Designing an antibody against a Massilia DUF4180 protein

Our target was a DUF4180 domain-containing protein from unclassified Massilia: MTTPADNILQLHGQNVLHCTADGPVISRPGDLNDLMGHAFGHKVCWLVLDKARLSPDFFVLRTRFAGEAIQKLITHGLKLAIVGDLSAELDASEALRDFIRESNRGSSVWFLADLPAVEVRLQHLN

We started from this antibody Fv, numbered sequentially along each chain: VH: EVQLVQSGAEVKKPGESLKISCKGSGYRFTYFFIGWVRQMPGKGLEWMGDIEPADSNTYYSEKFKVQVTISADKSISTAYLQWSSLKASDTAMYYCARGLKYLLLVLAYWGQGTLVTVSS VL: DIVMTQTPLSLSVTPGQPASISCRSSQSSLDEDDDPPVHWYLQKPGQSPQLLIYETSERFEGVPDRFSGSGSGTDFTLKISRVEAEDVGVYYCMQLGPYSDTFGQGTKVEIK

This is the structural model for those sequences.
Amino acid sequence: MTTPADNILQLHGQNVLHCTADGPVISRPGDLNDLMGHAFGHKVCWLVLDKARLSPDFFVLRTRFAGEAIQKLITHGLKLAIVGDLSAELDASEALRDFIRESNRGSSVWFLADLPAVEVRLQHLN
Amino acid sequence: EVQLVQSGAEVKKPGESLKISCKGSGYRFTYFFIGWVRQMPGKGLEWMGDIEPADSNTYYSEKFKVQVTISADKSISTAYLQWSSLKASDTAMYYCARGLKYLLLVLAYWGQGTLVTVSS
Amino acid sequence: DIVMTQTPLSLSVTPGQPASISCRSSQSSLDEDDDPPVHWYLQKPGQSPQLLIYETSERFEGVPDRFSGSGSGTDFTLKISRVEAEDVGVYYCMQLGPYSDTFGQGTKVEIK
């Protein structure tokens, strides 16, 4: 379900669905279905989620929340940026640090500090 | 090329301990979960548990949680499955397998299996 | 705990004919709109299991396109459009949970 916290933006030639901290928490991959439908209806390429929109289980790799959510998005042609302070999560898990580092070297899944950082990265893709 | 090479077949008696190994090569060992799967003679596949080698976090099937110990030594890219006291009912083929991707724990790359026979 | 039920448990197929294997996840899933995916494996005689299909419909690298997967909710299907001699073995579906995984009981496929 989309909310007023979910905004369509155009950044460097790309349509972005920006989901700010004030919206409901996404606790399972299925909770992404309405956002994905919204994204397709507006030809969105990137879903930008504030960390606060994700249950903590997203950052526990064994729950498979992150893996299944990312696979679902990528399979449907969507890319993902998660924004927010991940210091605590990174301190707690070497596996998560490694995953985030490798993801940030790619072009499909990013973990960045904020929306301005996403905008800078999108500029470099073009 | 991703490879998982398991230790050789074992013939043991009830009450003995055993530790079998699974050595990964051709990829960065700490980036992927390693799962263990049991197959009893003539039976299907049973997930036993898995390990995240980077943090040594282990997760067990409730059936196997008190029966085996899963561990890893990331310095030699090796995962282990261990019994402190074998039973005849532990006679089975044991497979290790690596996850498909960082976050997809779908068991994609399998070892050749280790046959464990426990008989008096 | 999720229970994965496969049907049929045994299947005898004339070479070149199609085959279809069903897998049902137990109703203990609480949210039918959250369709957890199913994965399919083949264990050929005397070999380790090999991944065929992951995430319900994605073919693993090197898997021939005569294999396809589909499904949603609790009902999933693996299809082989034309069975070949090399396709004999036992097929397993599997579903991953947050902290546990479950295989189906297997479907043995033989050539007539």

Every structure was a computer model, and every effect on binding was predicted from those models, not measured.

The first mutant changed heavy-chain Phe33 to Leu, in CDR-H1. Relative to the starting design, our parent, it was predicted to strongly disfavor complex formation. The ring had rested against target Leu61 and Arg62, and without it the antibody could not be placed reliably. Leucine is also hydrophobic, so the ring's size or flat face probably mattered.

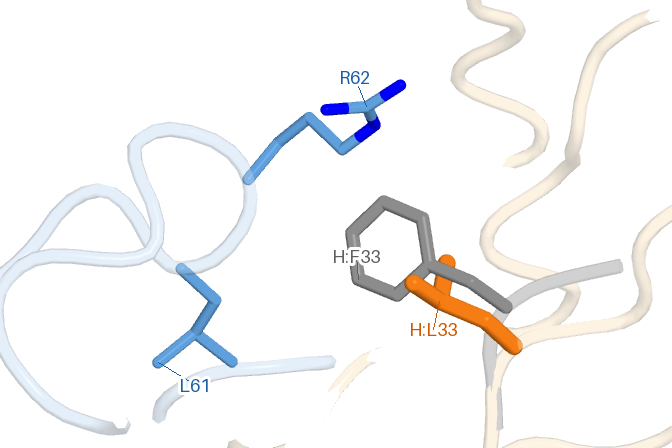
Heavy-chain Phe33 to Leu, with the old side chain in gray, the new one in orange, and target Leu61 and Arg62 in blue. In every panel, a dashed line is a polar contact in that particular model; the text follows the consensus of the predictions, so the two can differ.

In the mutant combining heavy-chain Leu104 to Phe with light-chain Pro37 to Thr, the modelled hold on the target was weaker. Leu104, in CDR-H3, had lain against Gly67 and Gln71 on a target helix, with Pro37 of CDR-L1 beside target Glu68. No dependable pose emerged. The ring may have crowded the helix, or losing proline may have loosened the light-chain loop.

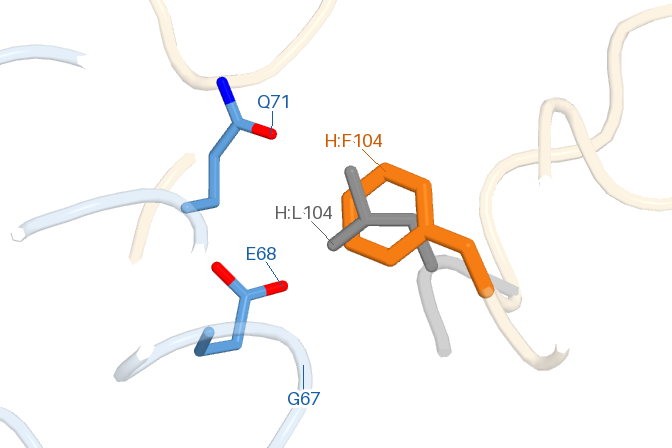
Heavy-chain Leu104 to Phe, overlaid on the parent's pose near target Gly67, Glu68 and Gln71.

When the heavy chain underwent Asp50 to Ser and Asp55 to Phe, both in CDR-H2, the complex was expected to form far less readily. Asp50 had made a salt bridge with target Arg62, while Asp55 had hydrogen-bonded to target Ser93 and the backbone of Glu94 and Ala95. Serine lacks the charge and phenylalanine cannot make those bonds, so either could explain why the pose became uncertain.

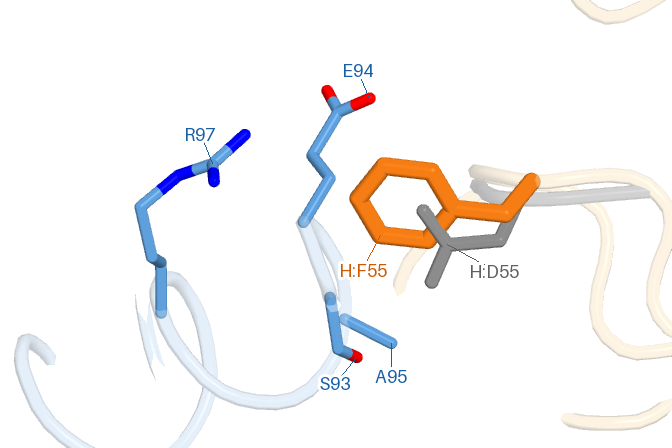
Heavy-chain Asp55 to Phe, overlaid on the parent's pose near target Ser93, Glu94 and Ala95.

Introducing heavy-chain Phe33 to Leu together with heavy-chain Asp50 to His gave a steep decline in predicted binding. Both original residues had touched target Arg62, offering an aromatic face and a negative charge, natural partners for arginine. The mutant had no convincing pose, but since Leu33 was already damaging alone, the histidine's share remained unknown.

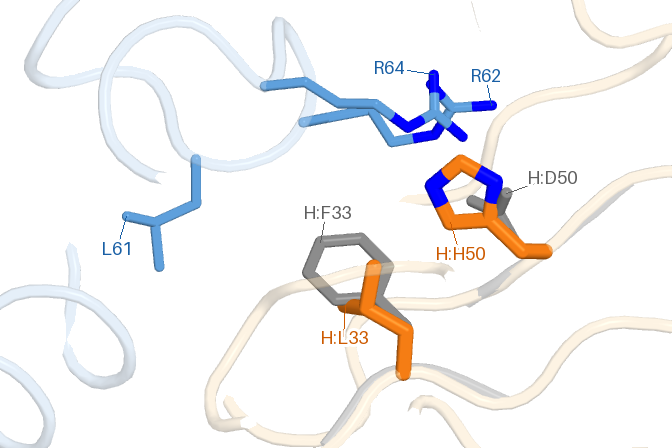
Heavy-chain Phe33 to Leu and Asp50 to His, overlaid on the parent's pose near target Leu61, Arg62 and Arg64.

Next came heavy-chain Leu105 to Glu with light-chain Asp34 to Ala, a mutant computed to associate much less readily than the parent. Leu105 had nestled against target Arg62 and Arg64. Asp34 had touched target Arg28 and hydrogen-bonded to the backbone of Gly30. Glutamate near arginines sounds attractive, but their hydrocarbon stems may have preferred leucine, or the lost hydrogen bond may have been responsible. There was no trustworthy pose to consult.

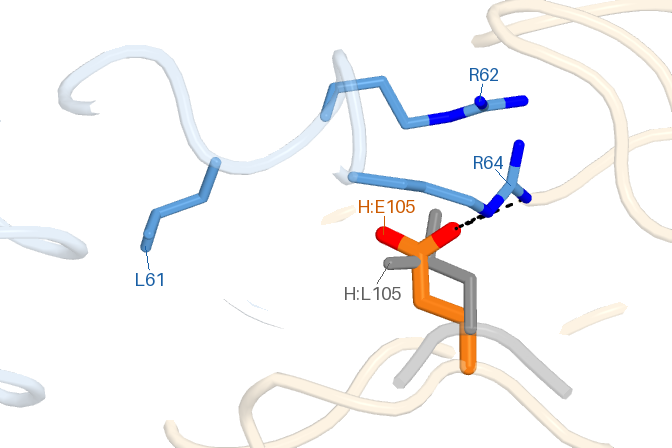
Heavy-chain Leu105 to Glu beside target Leu61, Arg62 and Arg64.

With heavy-chain Asn57 to Asp and light-chain Pro98 to Ala applied, predicted binding went up. Asn57, in CDR-H2, had lacked a steady partner, whereas Asp57 formed a salt bridge and a backbone hydrogen bond with target Arg62. In CDR-L3, Ala98 gave up the proline's backbone hydrogen bond to that same arginine. Elsewhere, light-chain Asp31 paired with target Arg28, and some packing on target Arg62 and Glu68 disappeared. The added charge plausibly helped, although neither swap was tested alone. Both were carried into the new parent.

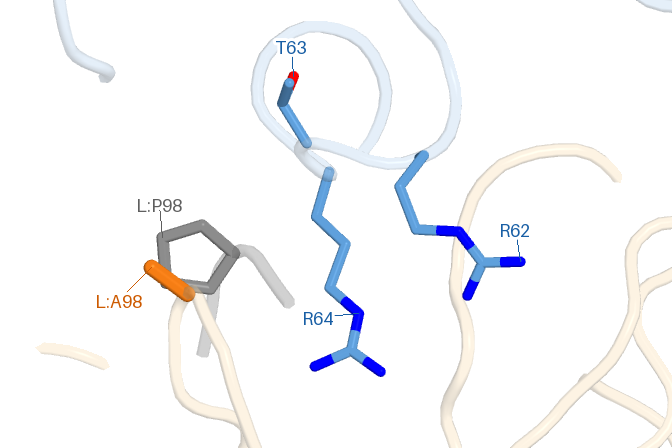
Light-chain Pro98 to Ala beside target Arg62, Thr63 and Arg64.

Relative to that parent, heavy-chain Asp57 to Pro with light-chain Asp33 to Ser was predicted to strongly disfavor the complex. Proline removed the charge facing target Arg62 and may have bent CDR-H2, while the CDR-L1 swap altered a residue that had shared a backbone hydrogen bond with target Asn33. The pose was unresolved, and either swap could have contributed.

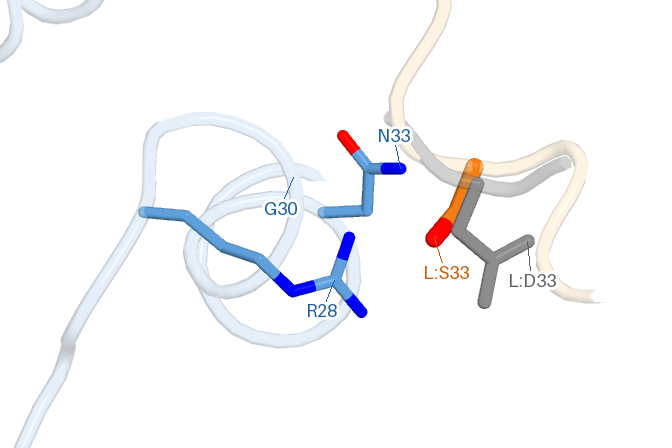
Light-chain Asp33 to Ser beside target Arg28, Gly30 and Asn33.

In the mutant with heavy-chain Asp55 to Leu and heavy-chain Leu103 to Glu, the computed grip was far weaker, with no settled pose. Leucine resembles aspartate in size but cannot reproduce its hydrogen bonds around target Ser93. Leu103 had occupied a nonpolar patch formed by target Leu61, Ala66, Gly67 and Phe99, where burying a charge would probably be costly.

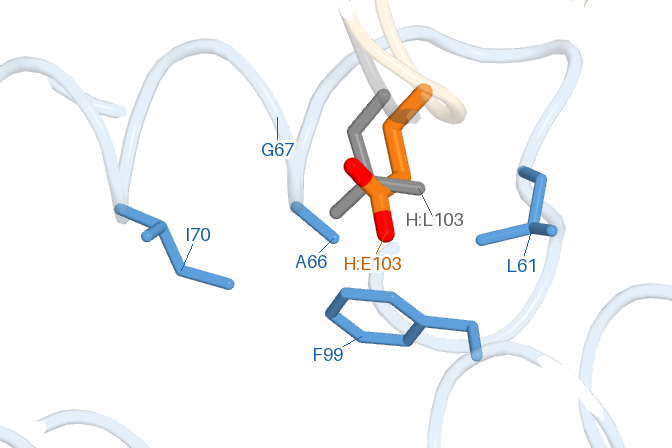
Heavy-chain Leu103 to Glu, overlaid on the parent's pose near target Leu61, Ala66, Gly67 and Phe99.

When the heavy chain took Asp55 to Phe and Tyr59 to Glu, the complex was predicted to form much less readily, and its geometry was uncertain. Tyr59 had leaned on target Arg62, so glutamate traded a ring for a possible salt bridge. Whatever that trade was worth, it did not rescue a mutant again missing the hydrogen-bonding side chain of Asp55.

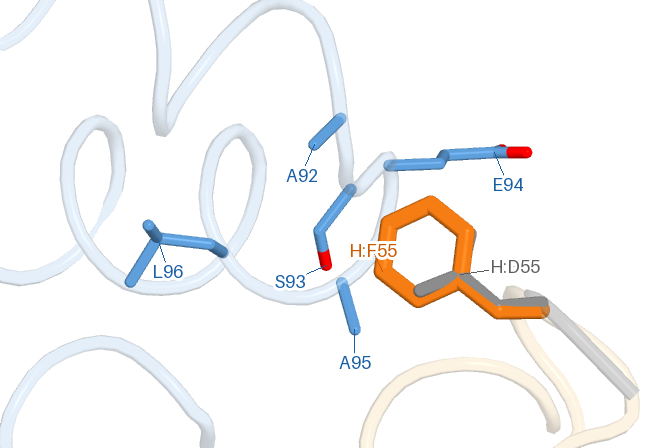
Heavy-chain Asp55 to Phe, overlaid on the parent's pose along target Ala92 through Leu96.

Introducing heavy-chain Leu103 to Tyr alone gave a large improvement in predicted binding. This CDR-H3 tyrosine kept contact with target Gly67 and Phe99, exchanged Leu61 and Ala66 for Ile70 and Gln71, and hydrogen-bonded to Gln71. Neighboring heavy-chain Tyr102 gained a hydrogen bond to target Ser103, although light-chain Asp31 lost its salt bridge. A large, uncharged ring seemed to cover this mostly nonpolar surface better than leucine, without the burial cost of glutamate. This mutant became the parent.

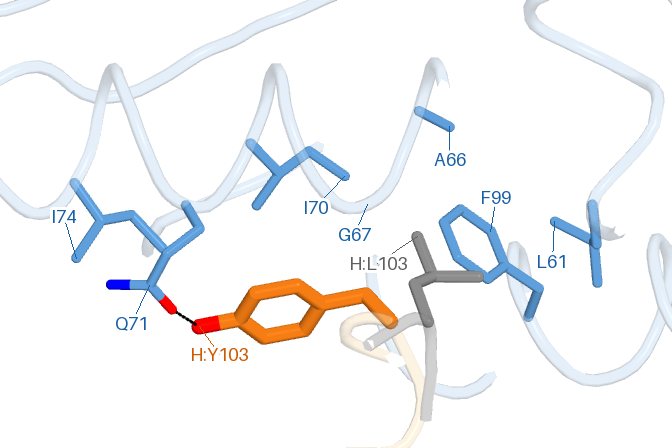
Heavy-chain Leu103 to Tyr among target Leu61, Gly67, Ile70, Gln71 and Phe99.

Then came heavy-chain Arg28 to Val with heavy-chain Gly99 to Asp, a mutant expected to associate more readily than the parent. Neither position, in CDR-H1 and CDR-H3 respectively, touched the target consistently before or after, so direct contacts did not explain the gain. The loops may have shifted: heavy-chain Tyr31 gained a hydrogen bond to target Glu102, and heavy-chain Tyr102 moved onto target Gly67 and Ile70, losing its bond to Ser103. Both swaps were kept.

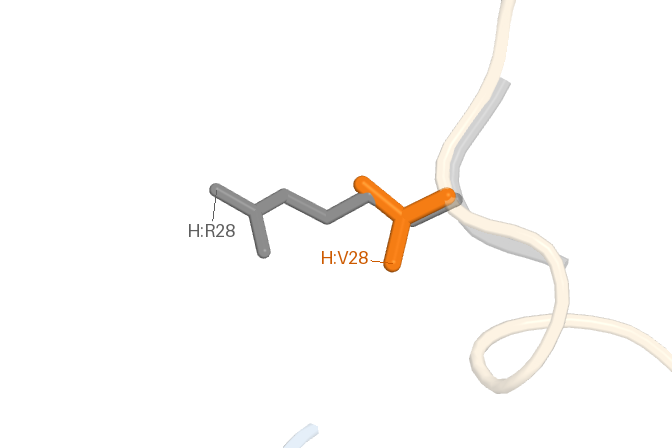
Heavy-chain Arg28 to Val, with no target residue near enough to be drawn.

With light-chain Asp101 to Leu applied, modelled binding stayed about flat. This CDR-L3 aspartate had formed a salt bridge with target Arg64 in the starting design, but by now only grazed it, so there was probably little to lose. Leucine found no lasting contact, and light-chain Tyr99 replaced heavy-chain Tyr59 against target Arg62. The swap was not retained.

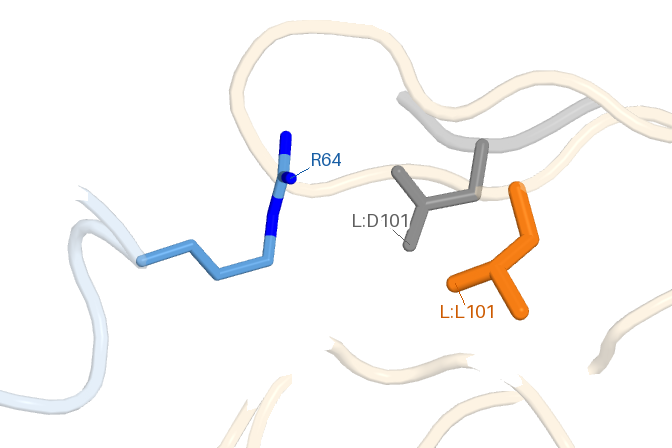
Light-chain Asp101 to Leu near target Arg64.

Relative to the parent, heavy-chain Leu104 to Asn was computed to strongly disfavor complex formation. Leucine had covered target Gly67 and Glu68. Asparagine still touched Gly67 and even hydrogen-bonded to the backbone of both, while light-chain Asp101 regained its salt bridge. However, heavy-chain Lys101 lost its hydrogen bond to target Gln71. A buried amide must give up its bonds to water, and the new polar contacts apparently could not repay that cost or replace the hydrophobic cover.

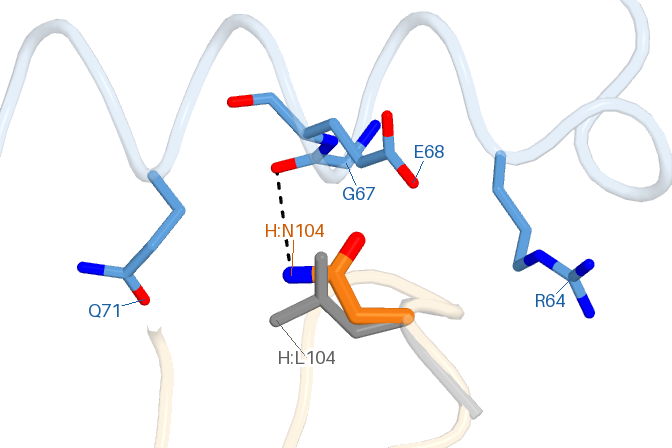
Heavy-chain Leu104 to Asn beside target Arg64, Gly67, Glu68 and Gln71.

In the mutant carrying heavy-chain Asp50 to Glu and heavy-chain Asp55 to Arg, the predicted hold was far weaker, and no reliable pose was found. Glutamate preserved the charge facing target Arg62 but added length. Arginine removed a like-charge pairing with target Glu94, yet sacrificed the short hydrogen-bond acceptor that had fitted the backbone there. Geometry may have counted for more than simple charge matching.

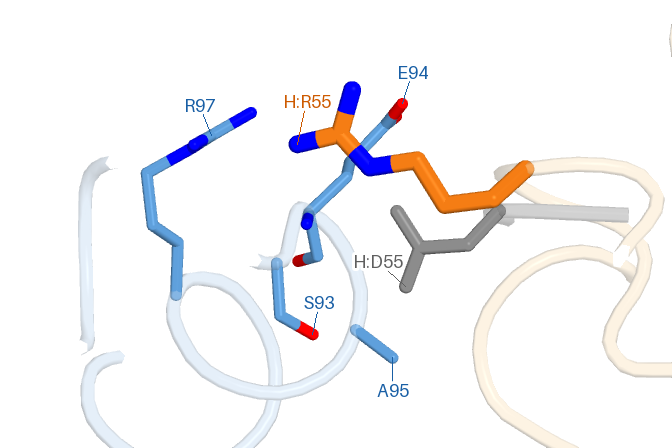
Heavy-chain Asp55 to Arg, overlaid on the parent's pose near target Ser93, Glu94, Ala95 and Arg97.

When the antibody underwent heavy-chain Tyr102 to His and light-chain Asp34 to Pro, the complex was expected to form less readily. Tyrosine had pressed against target Gly67, Ile70, Gln71 and Phe99, which the smaller histidine merely brushed. Proline gave up the salt bridge to target Arg28, and light-chain Asp33 lost its hydrogen bond to target Asn33. New light-chain contacts with target Arg28 and Arg64 apparently did not compensate, and either swap could have caused the decline.

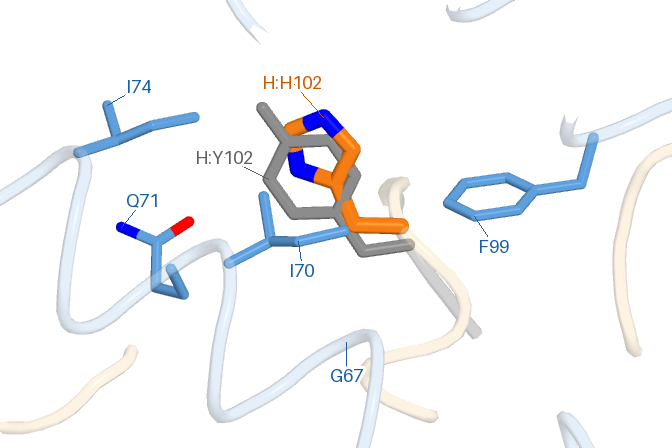
Heavy-chain Tyr102 to His beside target Gly67, Ile70, Gln71 and Phe99.

The best design overall, predicted to bind far better than the start, therefore carried heavy-chain Arg28 to Val, Asn57 to Asp, Gly99 to Asp and Leu103 to Tyr, plus light-chain Pro98 to Ala: VH: EVQLVQSGAEVKKPGESLKISCKGSGYVFTYFFIGWVRQMPGKGLEWMGDIEPADSDTYYSEKFKVQVTISADKSISTAYLQWSSLKASDTAMYYCARDLKYYLLVLAYWGQGTLVTVSS VL: DIVMTQTPLSLSVTPGQPASISCRSSQSSLDEDDDPPVHWYLQKPGQSPQLLIYETSERFEGVPDRFSGSGSGTDFTLKISRVEAEDVGVYYCMQLGAYSDTFGQGTKVEIK

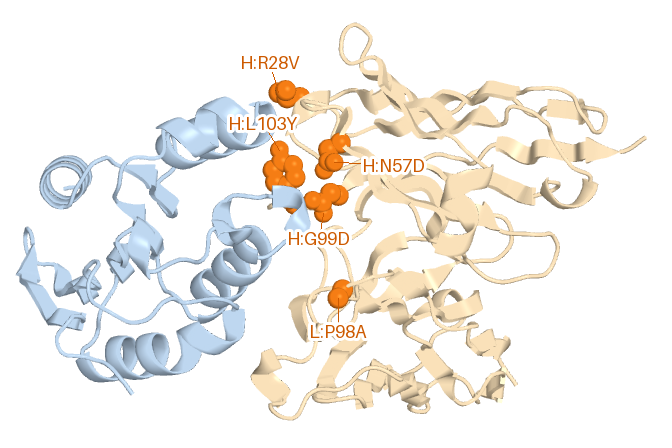
The whole final complex, with the target in pale blue, the antibody in pale orange, and side chains that differ from the start as orange spheres.

So what did this target want? On the helical surface around its Leu61, Gly67, Ile70 and Phe99, the predictions favored tyrosines at heavy-chain 102 and 103, with leucine at 104. Tyr103 was the clearest single gain. In the final model it lay against target Leu61 and Phe99 without the Gln71 hydrogen bond, suggesting that its ring mattered most.

Around target Arg62, the favored arrangement combined aromatic faces, heavy-chain Phe33 and Tyr59, with short acids, heavy-chain Asp50 and Asp57. Heavy-chain Asp55 hydrogen-bonded to the target stretch from Ser93 to Ala95, heavy-chain Leu105 lay against target Arg64, and the light-chain aspartates at 31, 33 and 34 met target Arg28 and Asn33.

The predictions argued most directly against trading the ring at heavy-chain 33 for leucine or putting a polar amide at heavy-chain 104. Paired swaps also cautioned, less conclusively, against replacing those contacting aspartates, shrinking heavy-chain Tyr102, enlarging heavy-chain Leu104, or placing glutamate at heavy-chain 59, 103 or 105.